Target, the FKBP-type PPIase domain of bovine peptidyl-prolyl cis-trans isomerase FKBP9: GDFLRYHYNGTLLDGTFFDSSYSRNRTFDTYIGQGYVIPGIDEGLLGVCIGEKRRIVVPPHLGYGEEGRGNIPGSAVLVFDIHVIDFH

Starting binder, a nanobody (VHH): QVKLQESGGGLVQPGGSLRLSCASSVPISDDYFMGWYRQAPGKQRELVAGISGLEFTRYADSVKGRFTISRDDAKNTVFLQMNSLTTEDTAVYYCNAVPLYGGDGEKYWGQGTQVTVSS

Predicted structure:
């Protein structure tokens, strides 16, 4: 349960953008490992360090599955480029 | 300073259904994790269902297939549809909100609504 603050860009495998903390002009800020985010991100952020840039590739079963959601099509692989700002 | 108000609890027979509502004093959207937790007498509070982000949902194993969480952003309300209830579902149900952007780790809770499953 550490509280993590980070920026992210979310793209599909073909590079199509679907979400970003930068476009919201706010960091994403929450406890990791609590299920507040998709499982692929909860797992992918384990062991991060402040200032780290990490690419997390999320298969559909750890993301939005066969149904997708909004601008995320069904059975999508998601790519997140994460920049960890802070944690405590 | 998010205020949450649960409603829809009550007494129901086994096999019955209830729909809980959680009204928020502020707009809710993908900016929040919204969760339903429950606490039975003598037990620790546990997550029942959550909804966050681009409507990612999750459920406790004991309620999968029976309970459905949903969100109506226009009404600032989160719902928990509970079907096929058993006596093991008897508990106080609490609504929870956690800001996901720009927050400091604060978590907001409602006062709870009692659900009693008894013949």
């Amino acid at each position: 349960g550490d509280f993590l603050r980070y920026h992210y860009n979310g793209t599909l495998l073909d590079g199509t953008f679907f979400d970003s903390s930068y476009s919201r002009n706010r960091t994403f800020d929450t406890y990791i490992g609590q299920g507040y985010v998709i499982p692929g991100i909860d797992e992918g952020l384990l062991g991060v360090c402040i200032g780290e840039k990490r690419r997390i590739v999320v298969p559909p079963h750890l993301g939005y599955g066969e149904e997708g959601r909004g601008n995320i099509p069904g059975s999508a692989v998601l790519v997140f480029d994460i920049h960890v700002i802070d944690f405590h | 300073q998010v205020k949450l108000q649960e409603s829809g609890g009550g007494l129901v027979q086994p096999g019955g259904s209830l729909r809980l509502s959680c009204a928020s004093s502020v707009p809710i959207s993908d900016d929040y994790f919204m969760g339903w937790y429950r606490q039975a007498p003598g037990k620790q509070r546990e997550l029942v269902a959550g909804i966050s982000g681009l409507e990612f949902t999750r459920y406790a194993d004991s309620v999968k297939g029976r309970f459905t969480i949903s969100r109506d952003d226009a009404k600032n309300t989160v719902f928990l549809q509970m079907n096929s209830l058993t006596t093991e579902d008897t508990a106080v149900y609490y609504c929870n909100a956690v800001p996901l952007y720009g927050g400091d780790g604060e978590k907001y809770w409602g006062q709870g609504t009692q659900v009693t499953v008894s013949s």

Residues are numbered sequentially along each chain, not by an antibody scheme. All structures and binding changes here are computed predictions, not experimental observations.

In the starting model, the binder's CDR3 lay along the target strand containing F28, D29, T30 and Y31. CDR2 covered the target's Q34 to P39 stretch and reached its loop residues Y64, R69 and I72. From CDR1, aspartates paired with target R24 and R26, and F33 rested on target Y36. Each candidate was built on the baseline, the best design up to that point, and compared with it.

## Candidate 1: L100P+D104S

Entry for L100P+D104S: relative to the baseline, predicted binding deteriorated sharply. In CDR3, L100 had packed against target F28 and T30 and shared a backbone hydrogen bond with D29, while D104 formed a salt bridge with target R5. The variant could not be placed reliably. Proline lacks a backbone NH and serine lacks the charge, so either substitution could have contributed.

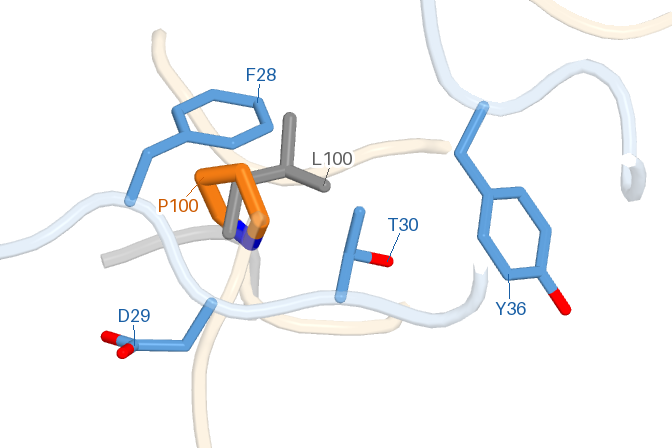
L100P laid onto the earlier pose near target F28, D29 and T30, with the old side chain gray, the new one orange and target residues blue. In every panel, a dashed line is a polar contact in that particular model; the discussion ignores those that don't recur across predictions.

## Candidate 2: F33D

F33D greatly weakened predicted binding to the target. The CDR1 phenylalanine had rested against target Y36, and with aspartate the model settled on no convincing complex. A small, charged side chain was probably a poor replacement for a ring against that tyrosine.

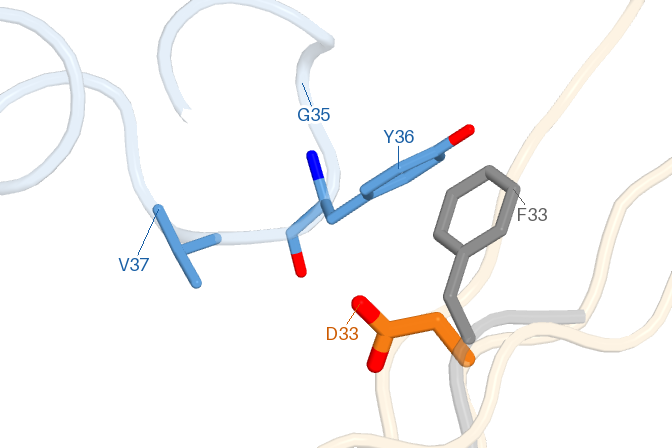
F33D overlaid on the earlier pose, beside target G35, Y36 and V37.

## Candidate 3: L54S+R58Y

With L54S+R58Y introduced, the computed affinity fell steeply. In CDR2, L54 had lain against target Y64 and I72, and R58 had covered target G35 while hydrogen-bonding to the Q34 backbone. No dependable binding geometry emerged. Lost hydrophobic surface and the loss of arginine's reach were both plausible causes, and could not be separated.

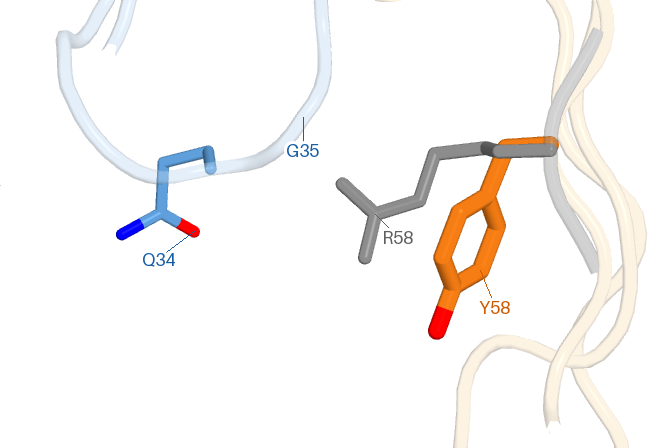
R58Y overlaid on the earlier pose, next to target Q34 and G35.

## Candidate 4: S52L+L100I

For S52L+L100I, modelled binding deteriorated markedly against the baseline, and the binder's position became uncertain. S52 in CDR2 had hydrogen-bonded to the backbone of target Y36, which a leucine side chain cannot do. Isoleucine kept position 100 hydrophobic, but its branch near the backbone might have disturbed the fit along target F28, D29 and T30. Neither effect was isolated.

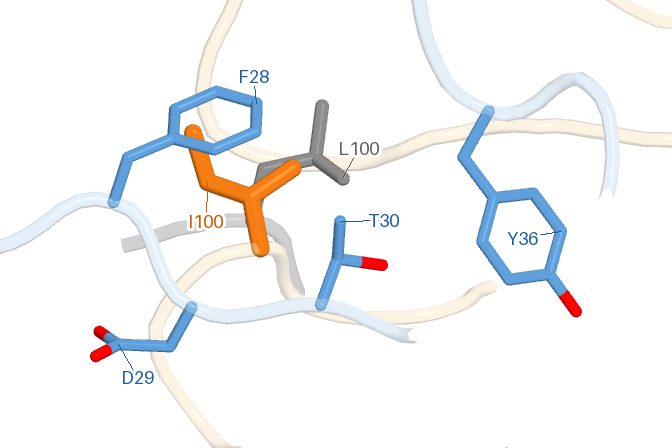
L100I set onto the earlier pose, with target F28, D29, T30 and Y36.

## Candidate 5: G53Y

G53Y strengthened predicted binding to the target. The CDR2 glycine had made no stable contact, whereas tyrosine packed against target F28 and V37 and its backbone hydrogen-bonded to target Y64. The ring probably filled unused hydrophobic space.

Nearby, binder L54 traded target I72 for D19, and the E55 backbone gained a hydrogen bond to target R69. Binder D104 lost its salt bridge with target R5, suggesting that this pair was dispensable. G53Y entered the baseline.

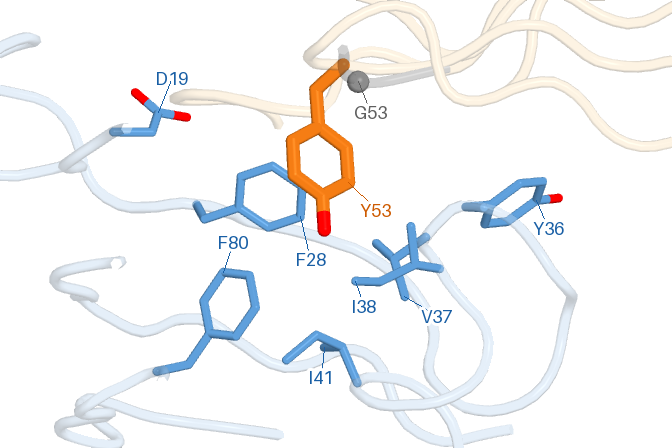
G53Y among target D19, F28, Y36, V37 and I38.

## Candidate 6: R58H

With R58H introduced, the expected affinity dropped a long way. In the updated baseline, R58 lay on target G35 and hydrogen-bonded to that residue's backbone. The histidine variant had no trustworthy placement. Its shorter, stiffer side chain may have been unable to reproduce either interaction.

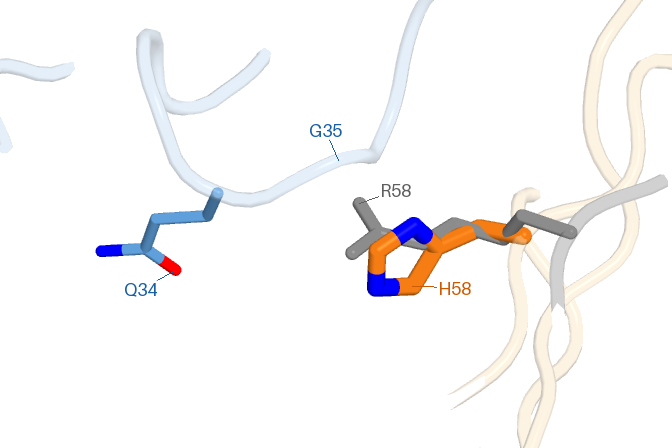
R58H beside target Q34 and G35.

## Candidate 7: L54W

Entry for L54W: predicted binding deteriorated relative to the baseline. Leucine had touched target F18, D19 and Y64. Tryptophan kept these, extended to target R69, N71 and I72, and hydrogen-bonded to D19, although the binder's backbone bond to Y64 disappeared. The broader contact did not explain the decline; possibly the bulky ring displaced CDR2 from a better fit.

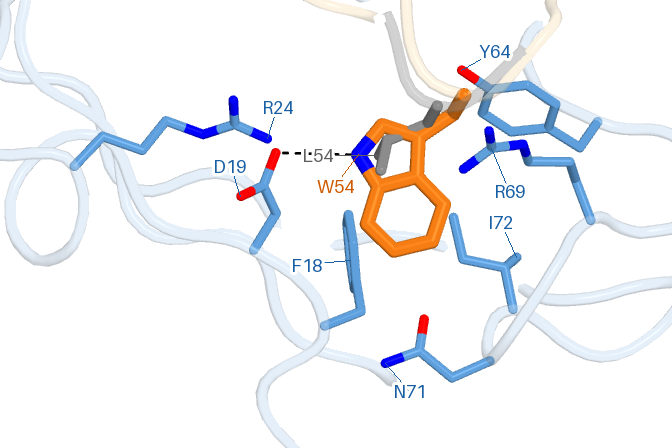
L54W surrounded by target F18, D19, Y64, R69, N71 and I72.

## Candidate 8: F56Q

F56Q severely weakened modelled binding to the target. This CDR2 ring had occupied a hydrophobic patch formed by target V37, I38, P39 and Y64. With glutamine, the model could not locate the binder with confidence, probably because a flexible, polar amide covered that patch poorly.

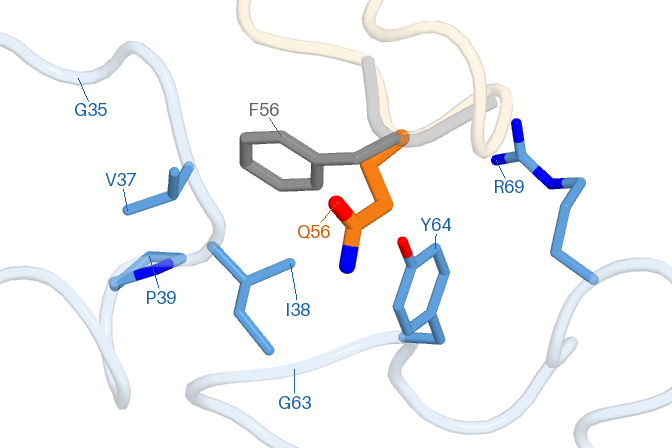
F56Q superposed on the earlier pose, near target V37, I38, P39 and Y64.

## Candidate 9: R58L

With R58L introduced, the predicted affinity fell, though less than with histidine. Leucine still lay on target G35 but could not hydrogen-bond to its backbone. Binder E55 also stopped packing against target R69, while D104 regained its salt bridge with target R5. Packing and hydrogen bonding both seemed to matter at position 58, and leucine supplied only the former.

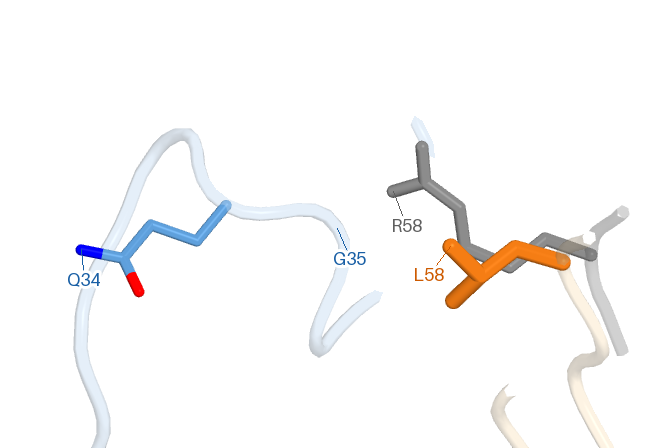
R58L next to target Q34 and G35.

## Candidate 10: F56W

For F56W, computed binding improved on the baseline. Tryptophan met the same target residues as phenylalanine had: V37, I38, P39 and Y64. With no new partner, the gain probably came from the larger ring covering the hydrophobic patch more fully, a reading consistent with the glutamine result. The baseline now carried G53Y+F56W.

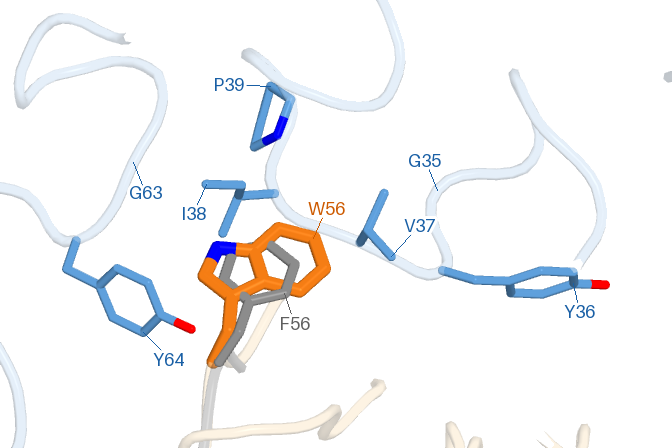
F56W against target V37, I38, P39 and Y64.

## Candidate 11: L54D+P99R

L54D+P99R weakened predicted binding by a wide margin and left no credible complex. L54 had packed against target F18 and Y64, while P99 in CDR3 only grazed target D29 and T30. Aspartate put a negative charge on an aromatic surface near target D19, and replacing proline may have loosened CDR3. Their separate effects remained unknown.

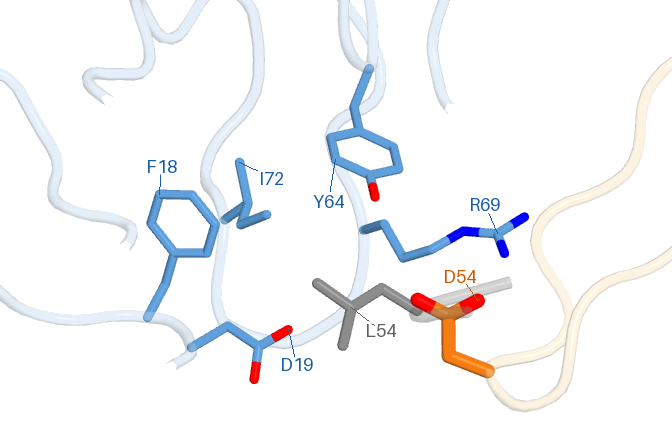
L54D near target F18, D19 and Y64.

## Candidate 12: G105F

With G105F introduced, the modelled affinity held about steady. This CDR3 position kept its backbone hydrogen bond to target Y31, and the new ring reached target F3 and H88. Binder P99 gained a backbone bond to target T30, while Y101 lost its bond to target Y8. Gains and losses may have cancelled, and the baseline kept its glycine.

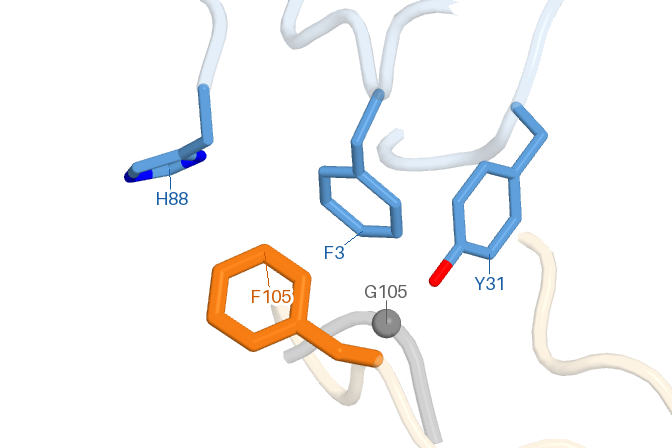
G105F with target F3, Y31 and H88.

## Candidate 13: F33L

Entry for F33L: against the baseline, predicted binding deteriorated heavily. Leucine still touched target Y36, but binder V98 no longer did. Binder L100 lost target T30, and D31 lost its salt bridge with target R26. New polar contacts from binder L54, R58 and D104 did not compensate. The phenylalanine ring may therefore have supported the neighbouring CDR3 residues as well as covering Y36.

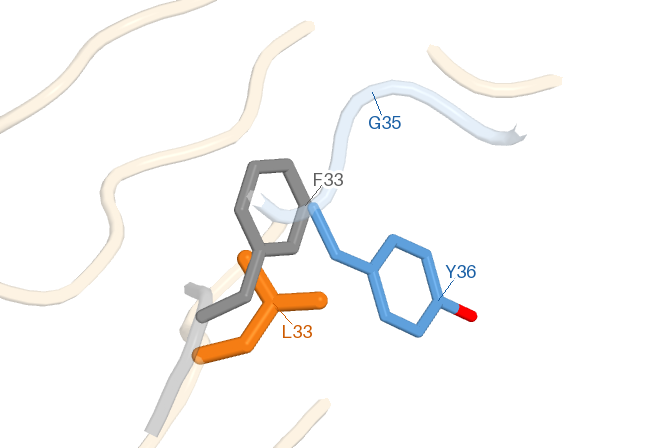
F33L beside target G35 and Y36.

## Candidate 14: F33M+Y101D

F33M+Y101D strongly weakened computed binding, and the binding geometry was unresolved. The pair removed the ring against target Y36 and a CDR3 tyrosine that, in the starting model, had packed against target R24, R26 and F28. Aspartate might have suited the arginines in charge, but offered little surface. Given the earlier results at position 33, the loss could not be assigned to Y101D.

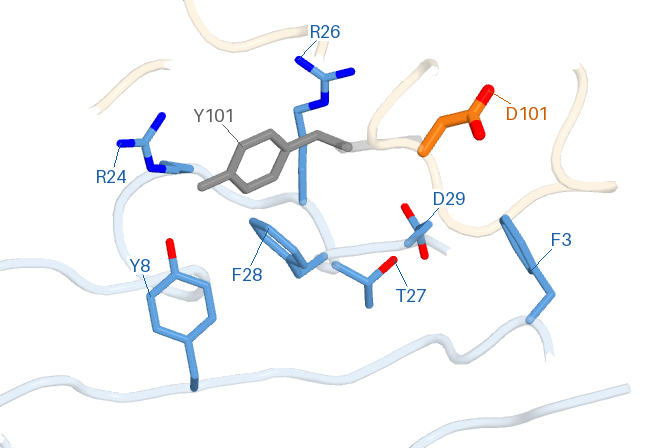
Y101D laid onto the earlier pose, near target Y8, R24, R26 and F28.

## Candidate 15: T57I

With T57I introduced, the predicted affinity stayed essentially level. Although it sat between W56 and R58 in CDR2, neither threonine nor isoleucine made a lasting target contact, which probably accounted for the tolerance. The substitution was not retained.

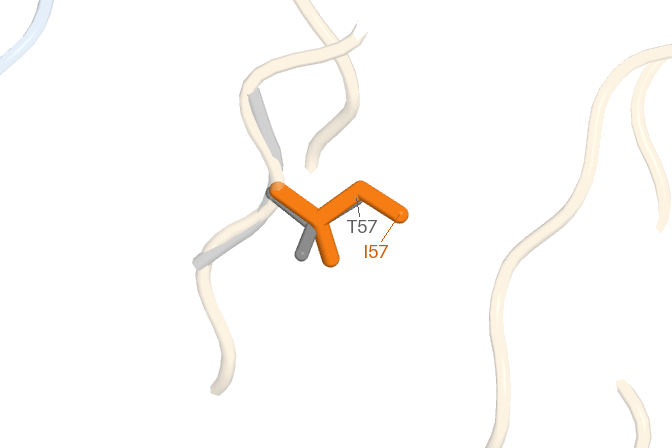
T57I, with no target residue close enough to be drawn.

## Candidate 16: G103Y+G105F

For G103Y+G105F, predicted binding improved over the baseline. G103 in CDR3 had offered only a backbone hydrogen bond to target R5. Tyrosine instead packed against target F3 and R5 and hydrogen-bonded to D86, while F105 again met target F3 and H88 and kept the backbone bond to Y31.

Elsewhere, binder Y53 gained hydrogen bonds to target Y8 and D19 and packed against D19. Binder Y101 lost its bonds to target Y8 and R24, and R58 no longer packed on target G35. Since G105F alone had been neutral, the gain pointed to G103Y, either by itself or together with F105. Both substitutions joined the baseline.

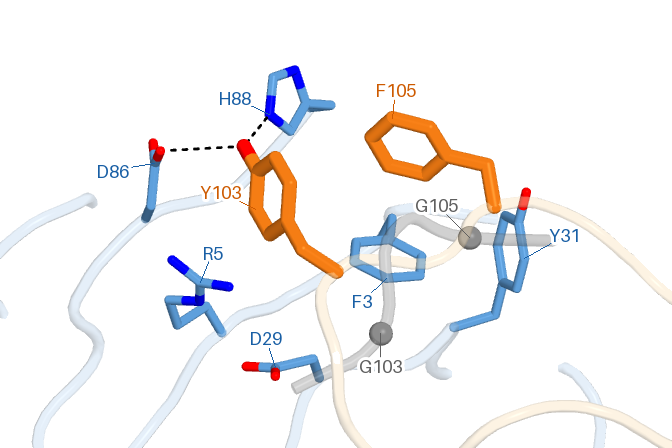
G103Y+G105F with target F3, R5, Y31, D86 and H88.

## Candidate 17: V98G+L100G

V98G+L100G drastically weakened modelled binding to the target. V98 had rested on target Y36, and L100 on target F28 and T30 beside its backbone bond to D29. The variant could not be positioned reliably. Glycines removed that hydrophobic packing and probably made CDR3 more flexible, though the share of each substitution was unresolved.

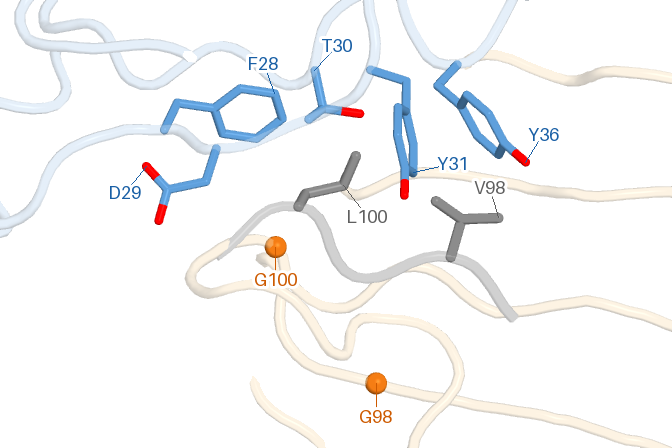
V98G+L100G near target F28, D29, T30 and Y36.

## Candidate 18: F33V

With F33V introduced, the expected affinity fell sharply, and no convincing complex was found. Valine was probably too short to replace the ring against target Y36. Together with leucine, it suggested that position 33 needed the size and flat face of phenylalanine, beyond hydrophobicity alone.

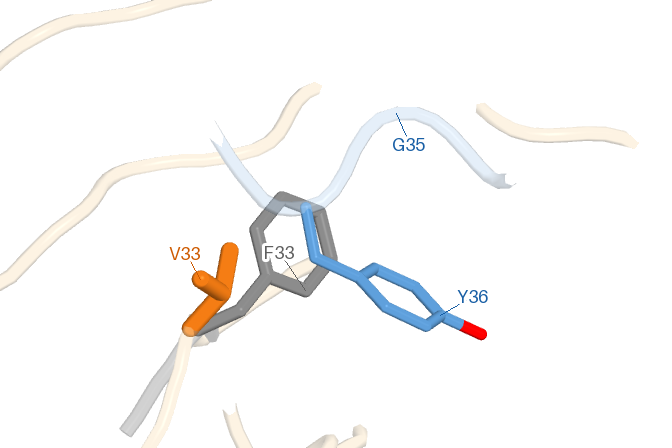
F33V overlaid on the earlier pose, beside target G35 and Y36.

## Candidate 19: Y103M

Entry for Y103M: relative to the baseline, computed binding deteriorated greatly. Methionine still packed against target R5 but lost the contact with F3 and the hydrogen bond to D86. Binder Y53 also lost a hydrogen bond to target R24. Tyrosine's combination of ring and hydroxyl seemed to matter here, although this substitution removed both at once.

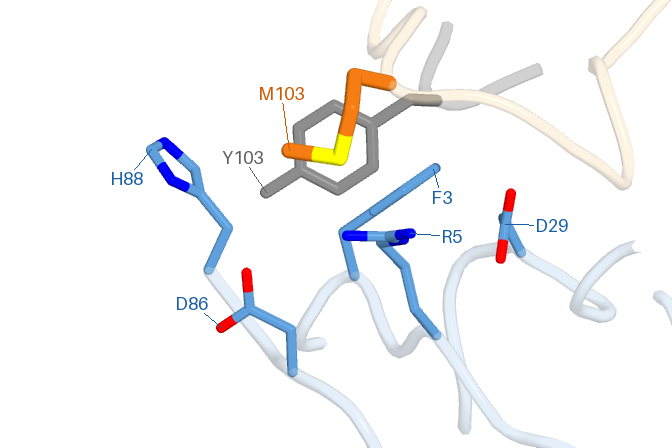
Y103M with target F3, R5 and D86.

## Resulting design

The best design was candidate 16, carrying G53Y+F56W+G103Y+G105F. It was predicted to bind far better than the starting nanobody, with a confidently modelled interface.

Final sequence: QVKLQESGGGLVQPGGSLRLSCASSVPISDDYFMGWYRQAPGKQRELVAGISYLEWTRYADSVKGRFTISRDDAKNTVFLQMNSLTTEDTAVYYCNAVPLYGYDFEKYWGQGTQVTVSS

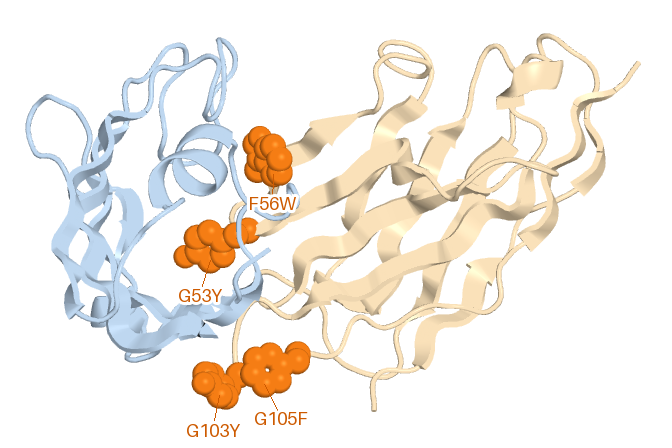
The whole final complex, with the target pale blue, the binder pale orange and the side chains that differ from the start as orange spheres.

## What the target wanted

The predictions favored aromatic side chains at particular binder positions. F33 covered target Y36, and W56 covered target V37, I38, P39 and Y64. Tyrosine suited sites with both packing surfaces and polar partners: Y53 packed against target F28 and hydrogen-bonded to Y8, D19 and R24, while Y103 lay on target F3 and R5 and bonded to D86. F105 was compatible with target F3 and H88 but brought no predicted gain alone.

Around these rings, the models favored keeping a medium-sized hydrophobic residue, leucine, at 54, and arginine at 58 to reach the target backbone at G35. They also supported keeping S52, V98 and L100, along with the CDR3 backbone bonds to target D29, T30 and Y31, although those side chains were only changed in pairs. Position 57 tolerated isoleucine, and the salt bridge from D104 appeared unnecessary.

The predictions argued against non-aromatic replacements for F33 or Y103, a polar amide at 56, histidine or leucine at 58, and tryptophan at 54. Added bulk was favored where it appeared to fill available space, but touching more target residues did not in itself improve predicted binding.